# Variants of a nanobody designed against a DUF2241 domain-containing protein

Target, a DUF2241 domain-containing protein: MNGETSLEKLLQSMKPELNDGEYVFVTGIDPMSLPDVEVVGSFKEREGWTVILQRSSADALKLPYSYVCAWITLTVHSSLEAVGLTAAFATALGKAGISCNVMAAYYHDHIFVGVNDAQNAMAVLNALSRQ

Starting nanobody (VHH), numbered sequentially along the chain: EVKLVESGGGLVQPGGSLRLSCAASGRTISTYVAGWYRQTPGKQRDLVAGISDDGYAYYGDSVKGRFTISRDNTKNTVYLQMNSLKPEDTAVYYCAARKASPHSRWSEYYWGQGTQVTVSS

The predicted pose of the binder on its target:
């Protein structure tokens, strides 16, 4: 399924959704070794795996982290080849003083922001959709 | 150091309007992200509205379409126009400012002391 490529249409139809819970980025563990833990995402790096999971799961596994974040999903389906979407929301969040971590996925883009920025980030992203 | 002083709060009937002002002193806030937050007893401060240094505005869901944030950098002042006020808008309203930065932390905000807005018949 090809995603939407028109920046104007993507921005107008974009609906950010704040997922429940707190999330962390960890390393030093293989995500395939975690059958009883919901892994939100992973990325294989030369140094090992980056794994995104609920904060409570990381605590239970005694995995160290320094960044506690909220997980926001952009519900519009975007093409991996779409031009300008990531720049648009990263710029808007940056103007509001919010650092964001973007994970482009098959169906949606996902954004991770510090937990204390979640309200502001949602308001910024909703304003960007011009609705 | 930035000092923020709010004014314009008060008692208003449902459906009424108020305009809050936030005067900054000590340093210009023209390059800062500014905002309004509100708090009722026993609850955390909620975002009402924010505005970037170049005028990009964003709003909490409960006030969208009724409130308008603006800034006048020549007067070092931020405003909140509140229309169609509801009893649910009753709260202490706080002005806040911080430098526009990709590395934001909650403790880096400068806060005013707050102004009471009460919406009741």
């Amino acid at each position: 399924m090809n995603g939407e490529t028109s920046l104007e249409k993507l921005l107008q139809s974009m609906k950010p959704e704040l997922n429940d819970g707190e999330y962390v980025f960890v390393t030093g563990i293989d995500p395939m070794s975690l059958p009883d833990v919901e892994v939100v995402g992973s990325f294989k790096e030369r140094e090992g795996w980056t794994v995104i999971l609920q904060r409570s799961s990381a605590d239970a596994l005694k995995l160290p982290y320094s960044y506690v974040c909220a997980w926001i999903t952009l519900t519009v389906h975007s093409s991996l080849e779409a031009v300008g979407l990531t720049a648009a929301f990263a710029t808007a969040l940056g103007k509001a003083g919010i650092s964001c971590n973007v994970m482009a996925a098959y169906y949606h883009d996902h954004i991770f922001v510090g937990v204390n920025d979640a309200q502001n980030a949602m308001a910024v992203l909703n304003a960007l959709s011009r609705q | 150091e930035v000092k923020l002083v709010e004014s314009g709060g008060g008692l208003v009937q449902p459906g009424g309007s108020l305009r809050l002002s936030c005067a900054a002193s000590g340093r210009t806030i023209s390059t800062y992200v500014a905002g309004w937050y509100r708090q009722t007893p026993g609850k955390q401060r909620d975002l009402v509205a924010g505005i970037s240094d170049d005028g990009y505005a964003y709003y909490g869901d409960s006030v969208k379409g009724r409130f308008t944030i603006s800034r006048d950098n020549t007067k070092n002042t931020v405003y909140l126009q509140m229309n169609s006020l509801k009893p649910e808008d009753t709260a202490v309203y706080y002005c806040a400012a911080r430098k526009a930065s990709p590395h934001s932390r909650w403790s880096e905000y400068y806060w005013g002391q707050g102004t009471q807005v009460t919406v009741s018949s």

All structures were computed, and changes in binding reflect how a structure prediction model rated each interface, not measurements.

## V33L, Y56F and R98Y

The mutant combining V33L in CDR1, Y56F in CDR2 and R98Y in CDR3 scored far below the starting design, which remained the baseline. Before the edits, binder Val33 lay against target Ala96, and binder Tyr56 rested on target Ala92 and Val124 while hydrogen bonding to the backbone of Val124 and Leu128. Binder Arg98 bonded to the backbone of target Ala96, lay along Gly97 and formed a salt bridge with Asp117.

The mutant could not be placed reliably on the target. Loss of the arginine's charge, loss of the tyrosine's hydroxyl and the larger leucine could each have contributed.

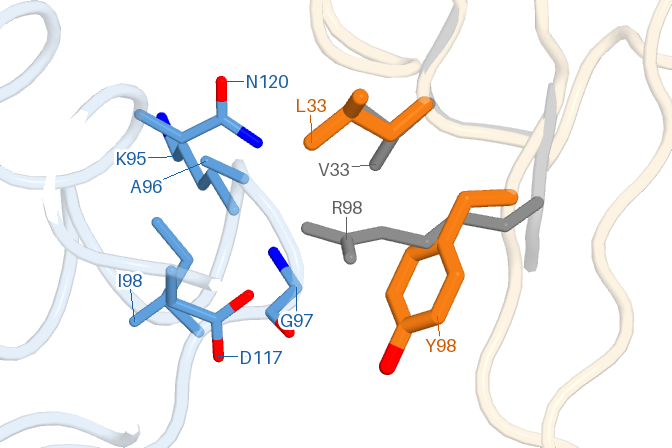
R98Y and V33L laid onto the baseline pose near target Ala96, Gly97 and Asp117, with old side chains in gray, new ones in orange and target residues in blue. Each close-up shows one of several predicted models, with close polar atoms joined by dashes; the text counts only contacts that most of the models share.

## Y56P

Y56P was predicted to destabilize the complex severely and was not kept. Proline offers neither the aromatic ring that met target Ala92 and Val124 nor a hydroxyl for the target backbone, and no dependable binding mode emerged. Because proline also restricts the main chain, it may have distorted CDR2 as well.

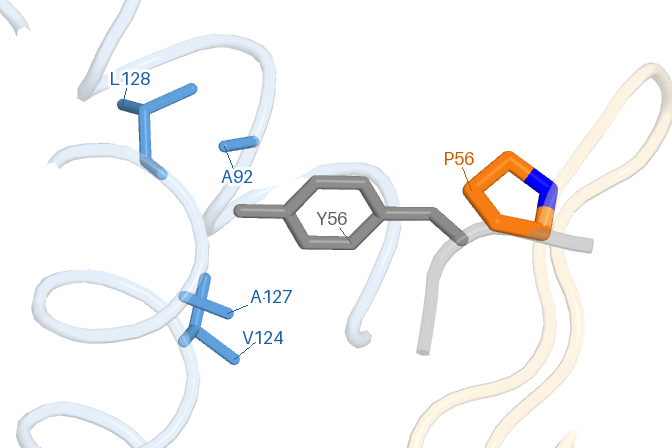
Y56P beside target Ala92, Val124, Ala127 and Leu128.

## Y59H, R98S and S104Y

Together, Y59H in CDR2 and R98S and S104Y in CDR3 were far inferior by the score, so the baseline stood. Binder Tyr59 had only grazed target Ala123, whereas binder Arg98 and Ser104 had both engaged target Asp117, by a salt bridge and a hydrogen bond respectively. The mutant's position on the target was uncertain. A short, neutral serine at 98 and a bulky ring at 104 plausibly left the aspartate without its partners, although the edits were not tested separately.

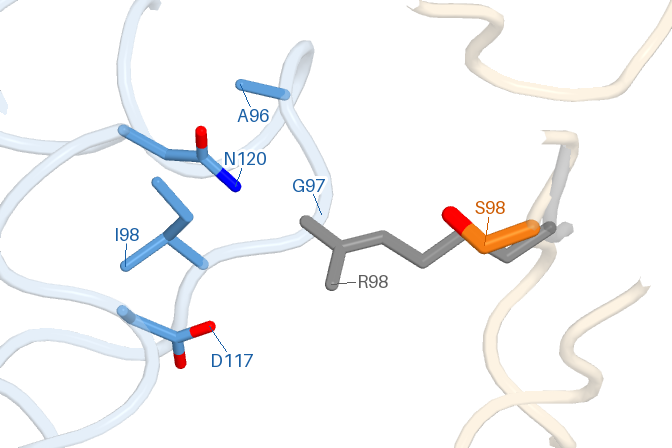
R98S laid onto the baseline pose, with target Ala96, Gly97 and Asp117.

## Y58W

The CDR2 edit Y58W scored far above the baseline and was carried forward. Like the tyrosine, binder Trp58 covered target Ala96, Ala123 and Val124, a patch of small nonpolar side chains on helices, and it added a hydrogen bond to target Asn120. The indole probably suited this site because it combines a broad hydrophobic face with a hydrogen bond donor. The gain came despite the loss of a salt bridge between binder Asp54 and target Lys95.

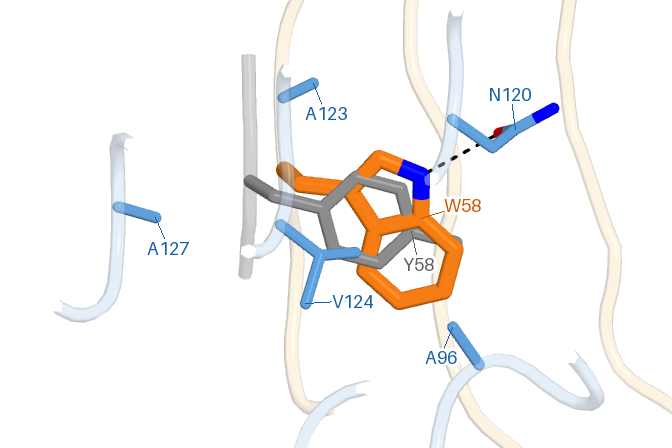
Y58W among target Ala96, Asn120, Ala123 and Val124.

## S52Y

On the new baseline, S52Y in CDR2 was predicted to destabilize the complex greatly and was dropped. Binder Ser52 had sat against target Lys95, and the tyrosine mutant yielded no trustworthy arrangement of the two chains. The likeliest reading was that a large ring could not fit so close to the target helix.

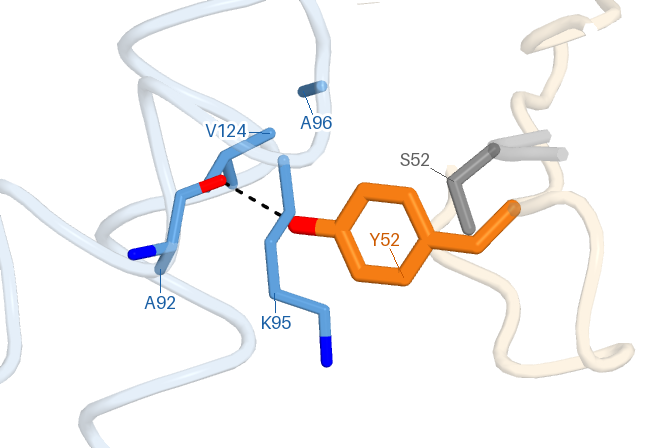
S52Y with target Ala92, Lys95, Ala96 and Val124.

## V33E

The V33E mutant scored far below the baseline and was set aside. Binder Val33 had presented a nonpolar surface to target Ala96, and with glutamate there the nanobody found no well-defined position. A carboxylate would be costly to bury against an alanine methyl group, which cannot replace the water it sheds, and this may account for the result.

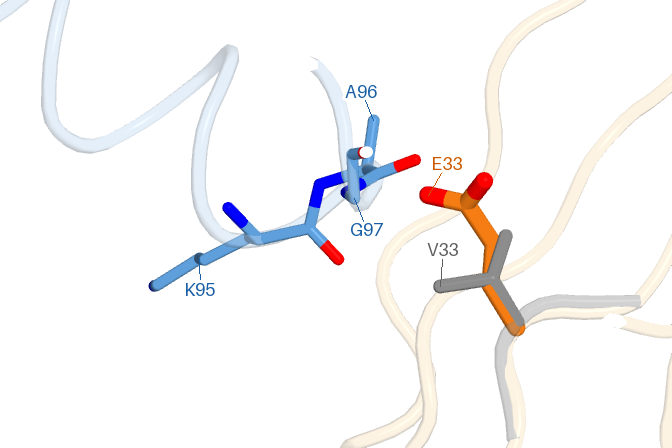
V33E laid onto the baseline pose beside target Lys95, Ala96 and Gly97.

## V33I

V33I left the score essentially unchanged, and valine was retained. Binder Ile33 met target Ala96 just as Val33 had. Both side chains are hydrophobic and branched at the beta carbon, so the site appeared to accept one extra carbon without benefiting from it.

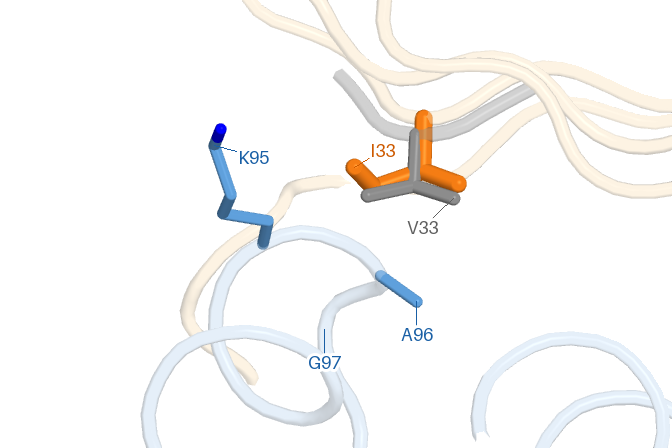
V33I next to target Lys95, Ala96 and Gly97.

## V33T, Y56H and R105G

A mutant carrying V33T, Y56H and the CDR3 edit R105G was inferior by the score and was not adopted. Binder Thr33 preserved the contact with target Ala96. Binder Tyr56, which in this baseline only brushed target Val124, Ala127 and Leu128, gave way to a histidine that lightly touched target Lys95. Binder Arg105 had leaned on target Tyr67, whereas the glycine made no lasting contact.

Binder Lys64 also came near target Arg130, bringing positive charges together. Greater polarity at 33, the smaller ring at 56 or the lost arginine contact could have mattered, but no single cause could be assigned.

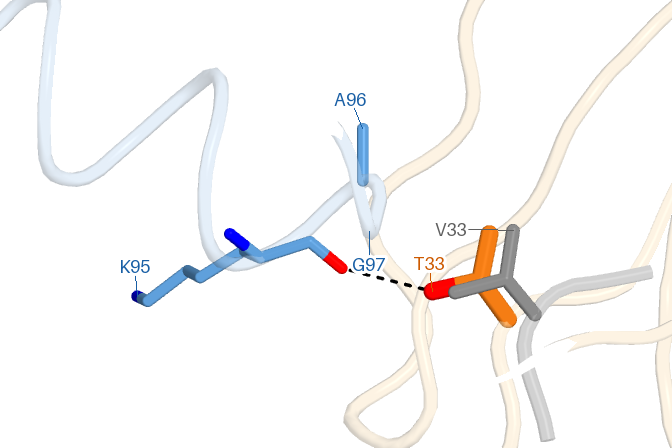
V33T facing target Lys95, Ala96 and Gly97.

## H103Q, R105G and W106E

The CDR3 edits H103Q, R105G and W106E were together predicted to stabilize the complex, and all three entered the baseline. Binder positions 103 and 106 had no persistent contact with the target before or after, and Gly105 gave up the arginine's contact with target Tyr67. Elsewhere, binder Asp54 regained its salt bridge to target Lys95, while binder Lys64 again approached target Arg130.

The contacts at the edited positions did not explain the gain, which may have reflected a change in loop shape. Both R105G and the nearness of the two positive charges were evidently compatible with an improved score.

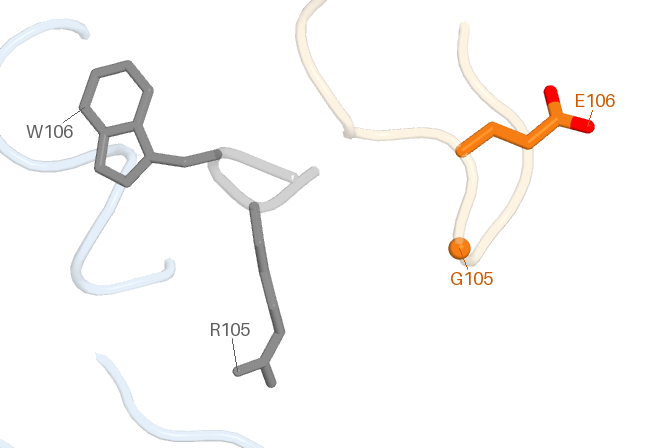
R105G and W106E, with the previous binder laid onto the new pose and no target residue close enough to be drawn.

## V33Y, R98L and Y109L

Combining V33Y with R98L and Y109L in CDR3 gave a mutant that scored far below the baseline and was discarded. In the baseline, binder Arg98 bonded to the backbone of target Ala96 and Gly97 and paired with Asp117. Binder Val33 lay against target Ala96, and binder Tyr109 just reached target Asn120. No reliable complex was obtained for the mutant. Leucine cannot make the arginine's polar interactions, and tyrosine may have crowded position 33, but their shares of the loss were unknown.

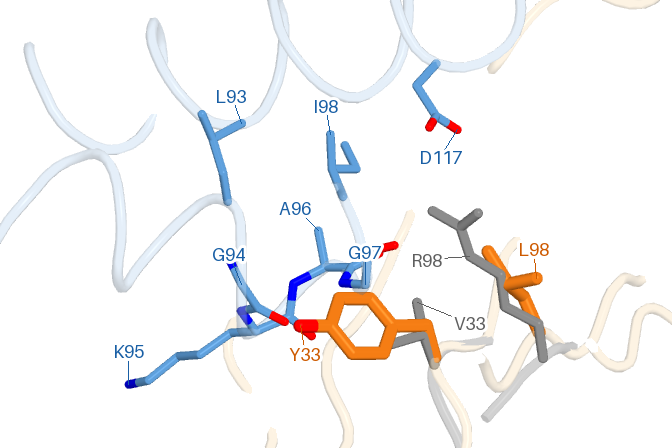
R98L and V33Y laid onto the baseline pose near target Lys95, Ala96, Gly97 and Asp117.

## R98K

R98K scored about level with the baseline, which kept its arginine. Binder Lys98 maintained the salt bridge to target Asp117, along with the packing and backbone hydrogen bond at target Gly97, and lost only the bond to the Ala96 backbone. This suggested that a long, positively charged side chain mattered more here than the guanidinium group itself.

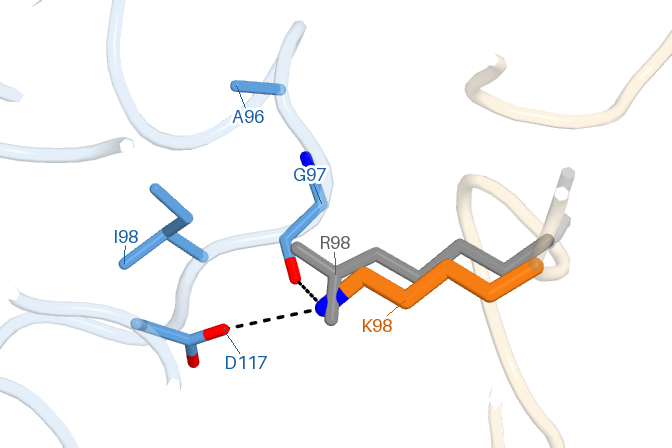
R98K with target Ala96, Gly97, Ile98 and Asp117.

## D53I, R98K and A100V

With D53I in CDR2 and R98K and A100V in CDR3, the predicted stability of the complex hardly changed, and none of the edits was kept. Binder position 53 had no sustained target contact with either side chain, and binder Lys98 again held target Gly97 and Asp117. Binder Ala100 had skimmed target Gly94 and Gly97, while the valine skimmed only Gly97. Binder Lys64 was no longer close to target Arg130, but no net benefit followed. The level score was consistent with edits that were either peripheral or conservative.

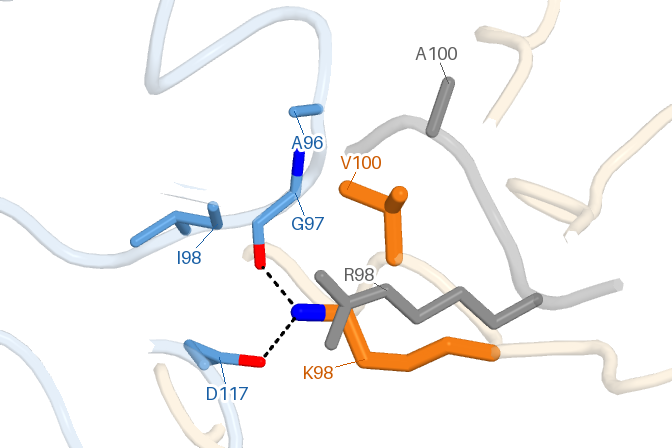
R98K and A100V near target Ala96, Gly97, Ile98 and Asp117.

## D54S

D54S in CDR2 was superior by the score and became part of the baseline. It replaced the salt bridge to target Lys95 with a glancing contact, and the neighboring interactions shifted. Binder Ser52 exchanged its packing against Lys95 for a hydrogen bond to that residue's backbone, and both Ser52 and Tyr56 of the binder settled against target Ala96. Meanwhile, binder Val33 lost its packing with Ala96, as did binder Trp58 with target Ala123.

An exposed salt bridge often contributes little, because both charges are already well solvated. Releasing this one may have allowed CDR2 to sit more favorably on the helix.

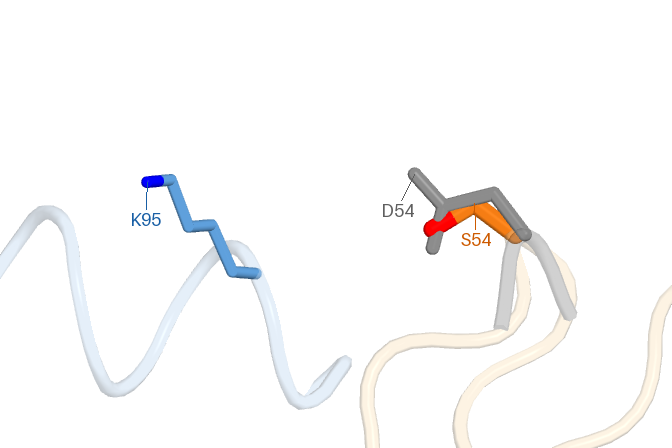
D54S beside target Lys95, with the previous binder laid onto the new pose.

## Y56N

Y56N was predicted to destabilize the complex, so tyrosine stayed. The ring of binder Tyr56 had been lying across target Lys95 and Ala96, whereas Asn56 made only a hydrogen bond to the Lys95 backbone. That bond apparently did not repay the lost packing. The lower scores of the proline and histidine mutants agreed with a preference for a large aromatic residue, although histidine, like phenylalanine, was tried only alongside other edits.

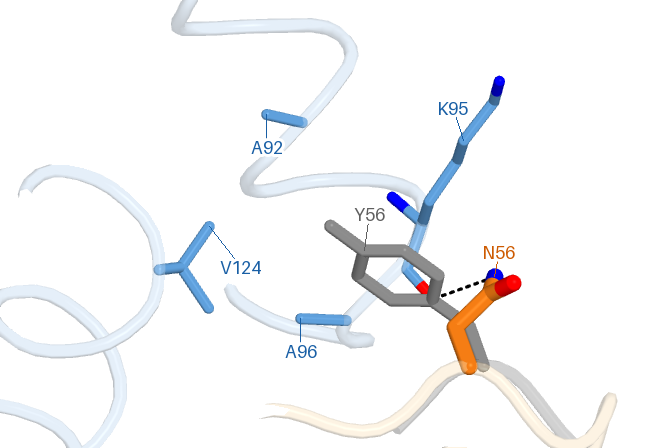
Y56N with target Ala92, Lys95, Ala96 and Val124.

## S54R

The S54R mutant was on a par with the baseline by the score and was not carried forward. Binder Ser54 had made slight contact with target Lys95, and Arg54 had no regular partner on the target. Since a small neutral residue and a long cationic one fared alike, the earlier gain probably owed more to removing aspartate than to introducing serine.

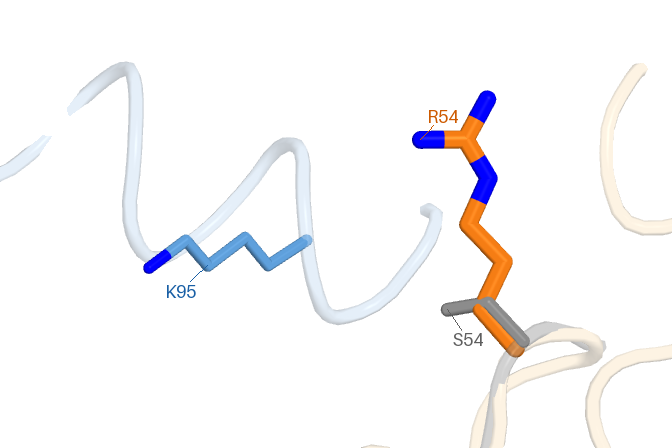
S54R near target Lys95.

## T31S

T31S in CDR1 made no appreciable difference to the score, and the baseline was unchanged. Neither threonine nor serine at binder position 31 engaged the target consistently, so removing a methyl group there would be expected to have little effect.

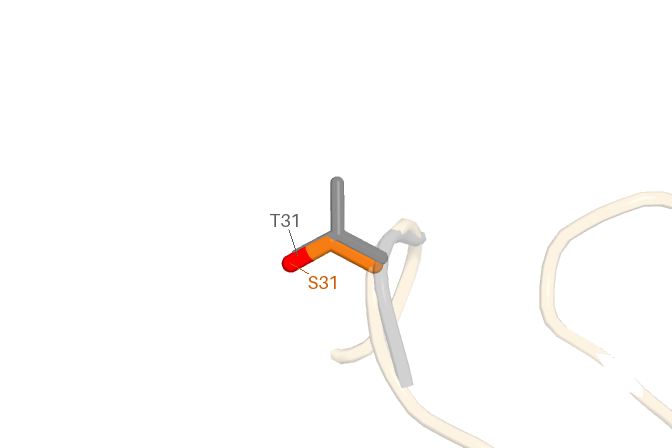
T31S, with no target residue close enough to be drawn.

## The design carrying D54S, Y58W, H103Q, R105G and W106E

The best design of the series carried these five edits. It scored far above the starting nanobody, and its interface was predicted with confidence.

Its sequence was: EVKLVESGGGLVQPGGSLRLSCAASGRTISTYVAGWYRQTPGKQRDLVAGISDSGYAWYGDSVKGRFTISRDNTKNTVYLQMNSLKPEDTAVYYCAARKASPQSGESEYYWGQGTQVTVSS

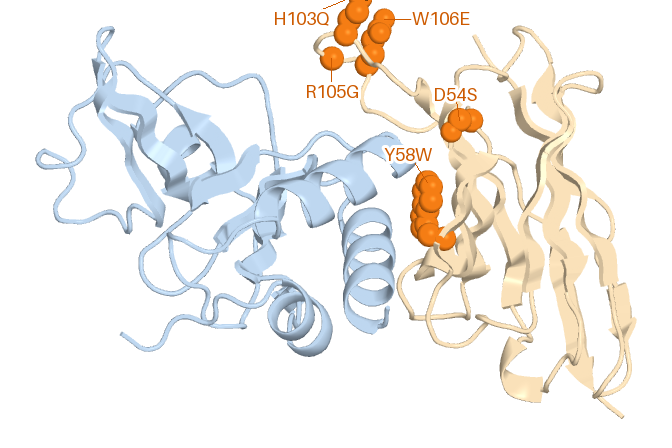
The whole final complex, with the target in pale blue, the binder in pale orange and the side chains that differ from the start as orange spheres.

The predictions favored a binder that covered the target's helical surface with aromatic CDR2 residues. Tryptophan at binder position 58, the most beneficial single edit, lay on target Ala96, Asn120 and Val124 and hydrogen bonded to Asn120. Tyrosine was preferred at 56, over target Lys95 and Ala96, with a small serine at 52 reaching the Lys95 backbone.

Polar contacts surrounded this patch. Binder position 98 was best served by arginine or lysine, linking the backbone of target Gly97 with Asp117, while binder Glu108 and Tyr109 hydrogen bonded to target Asn116 and Asp117 respectively. In the binder framework, Tyr37 bonded to target Asn120, and the backbones of Arg45 and Leu47 bonded to target Gln119, although these positions were never varied.

The predictions disfavored a bulky ring at binder position 52, proline or asparagine at 56, and glutamate at 33, where valine or isoleucine sufficed. Every mutant lacking a positive charge at 98 scored far lower, though each carried other edits. At 54, serine or arginine was favored over aspartate, even though the aspartate could form a salt bridge with target Lys95.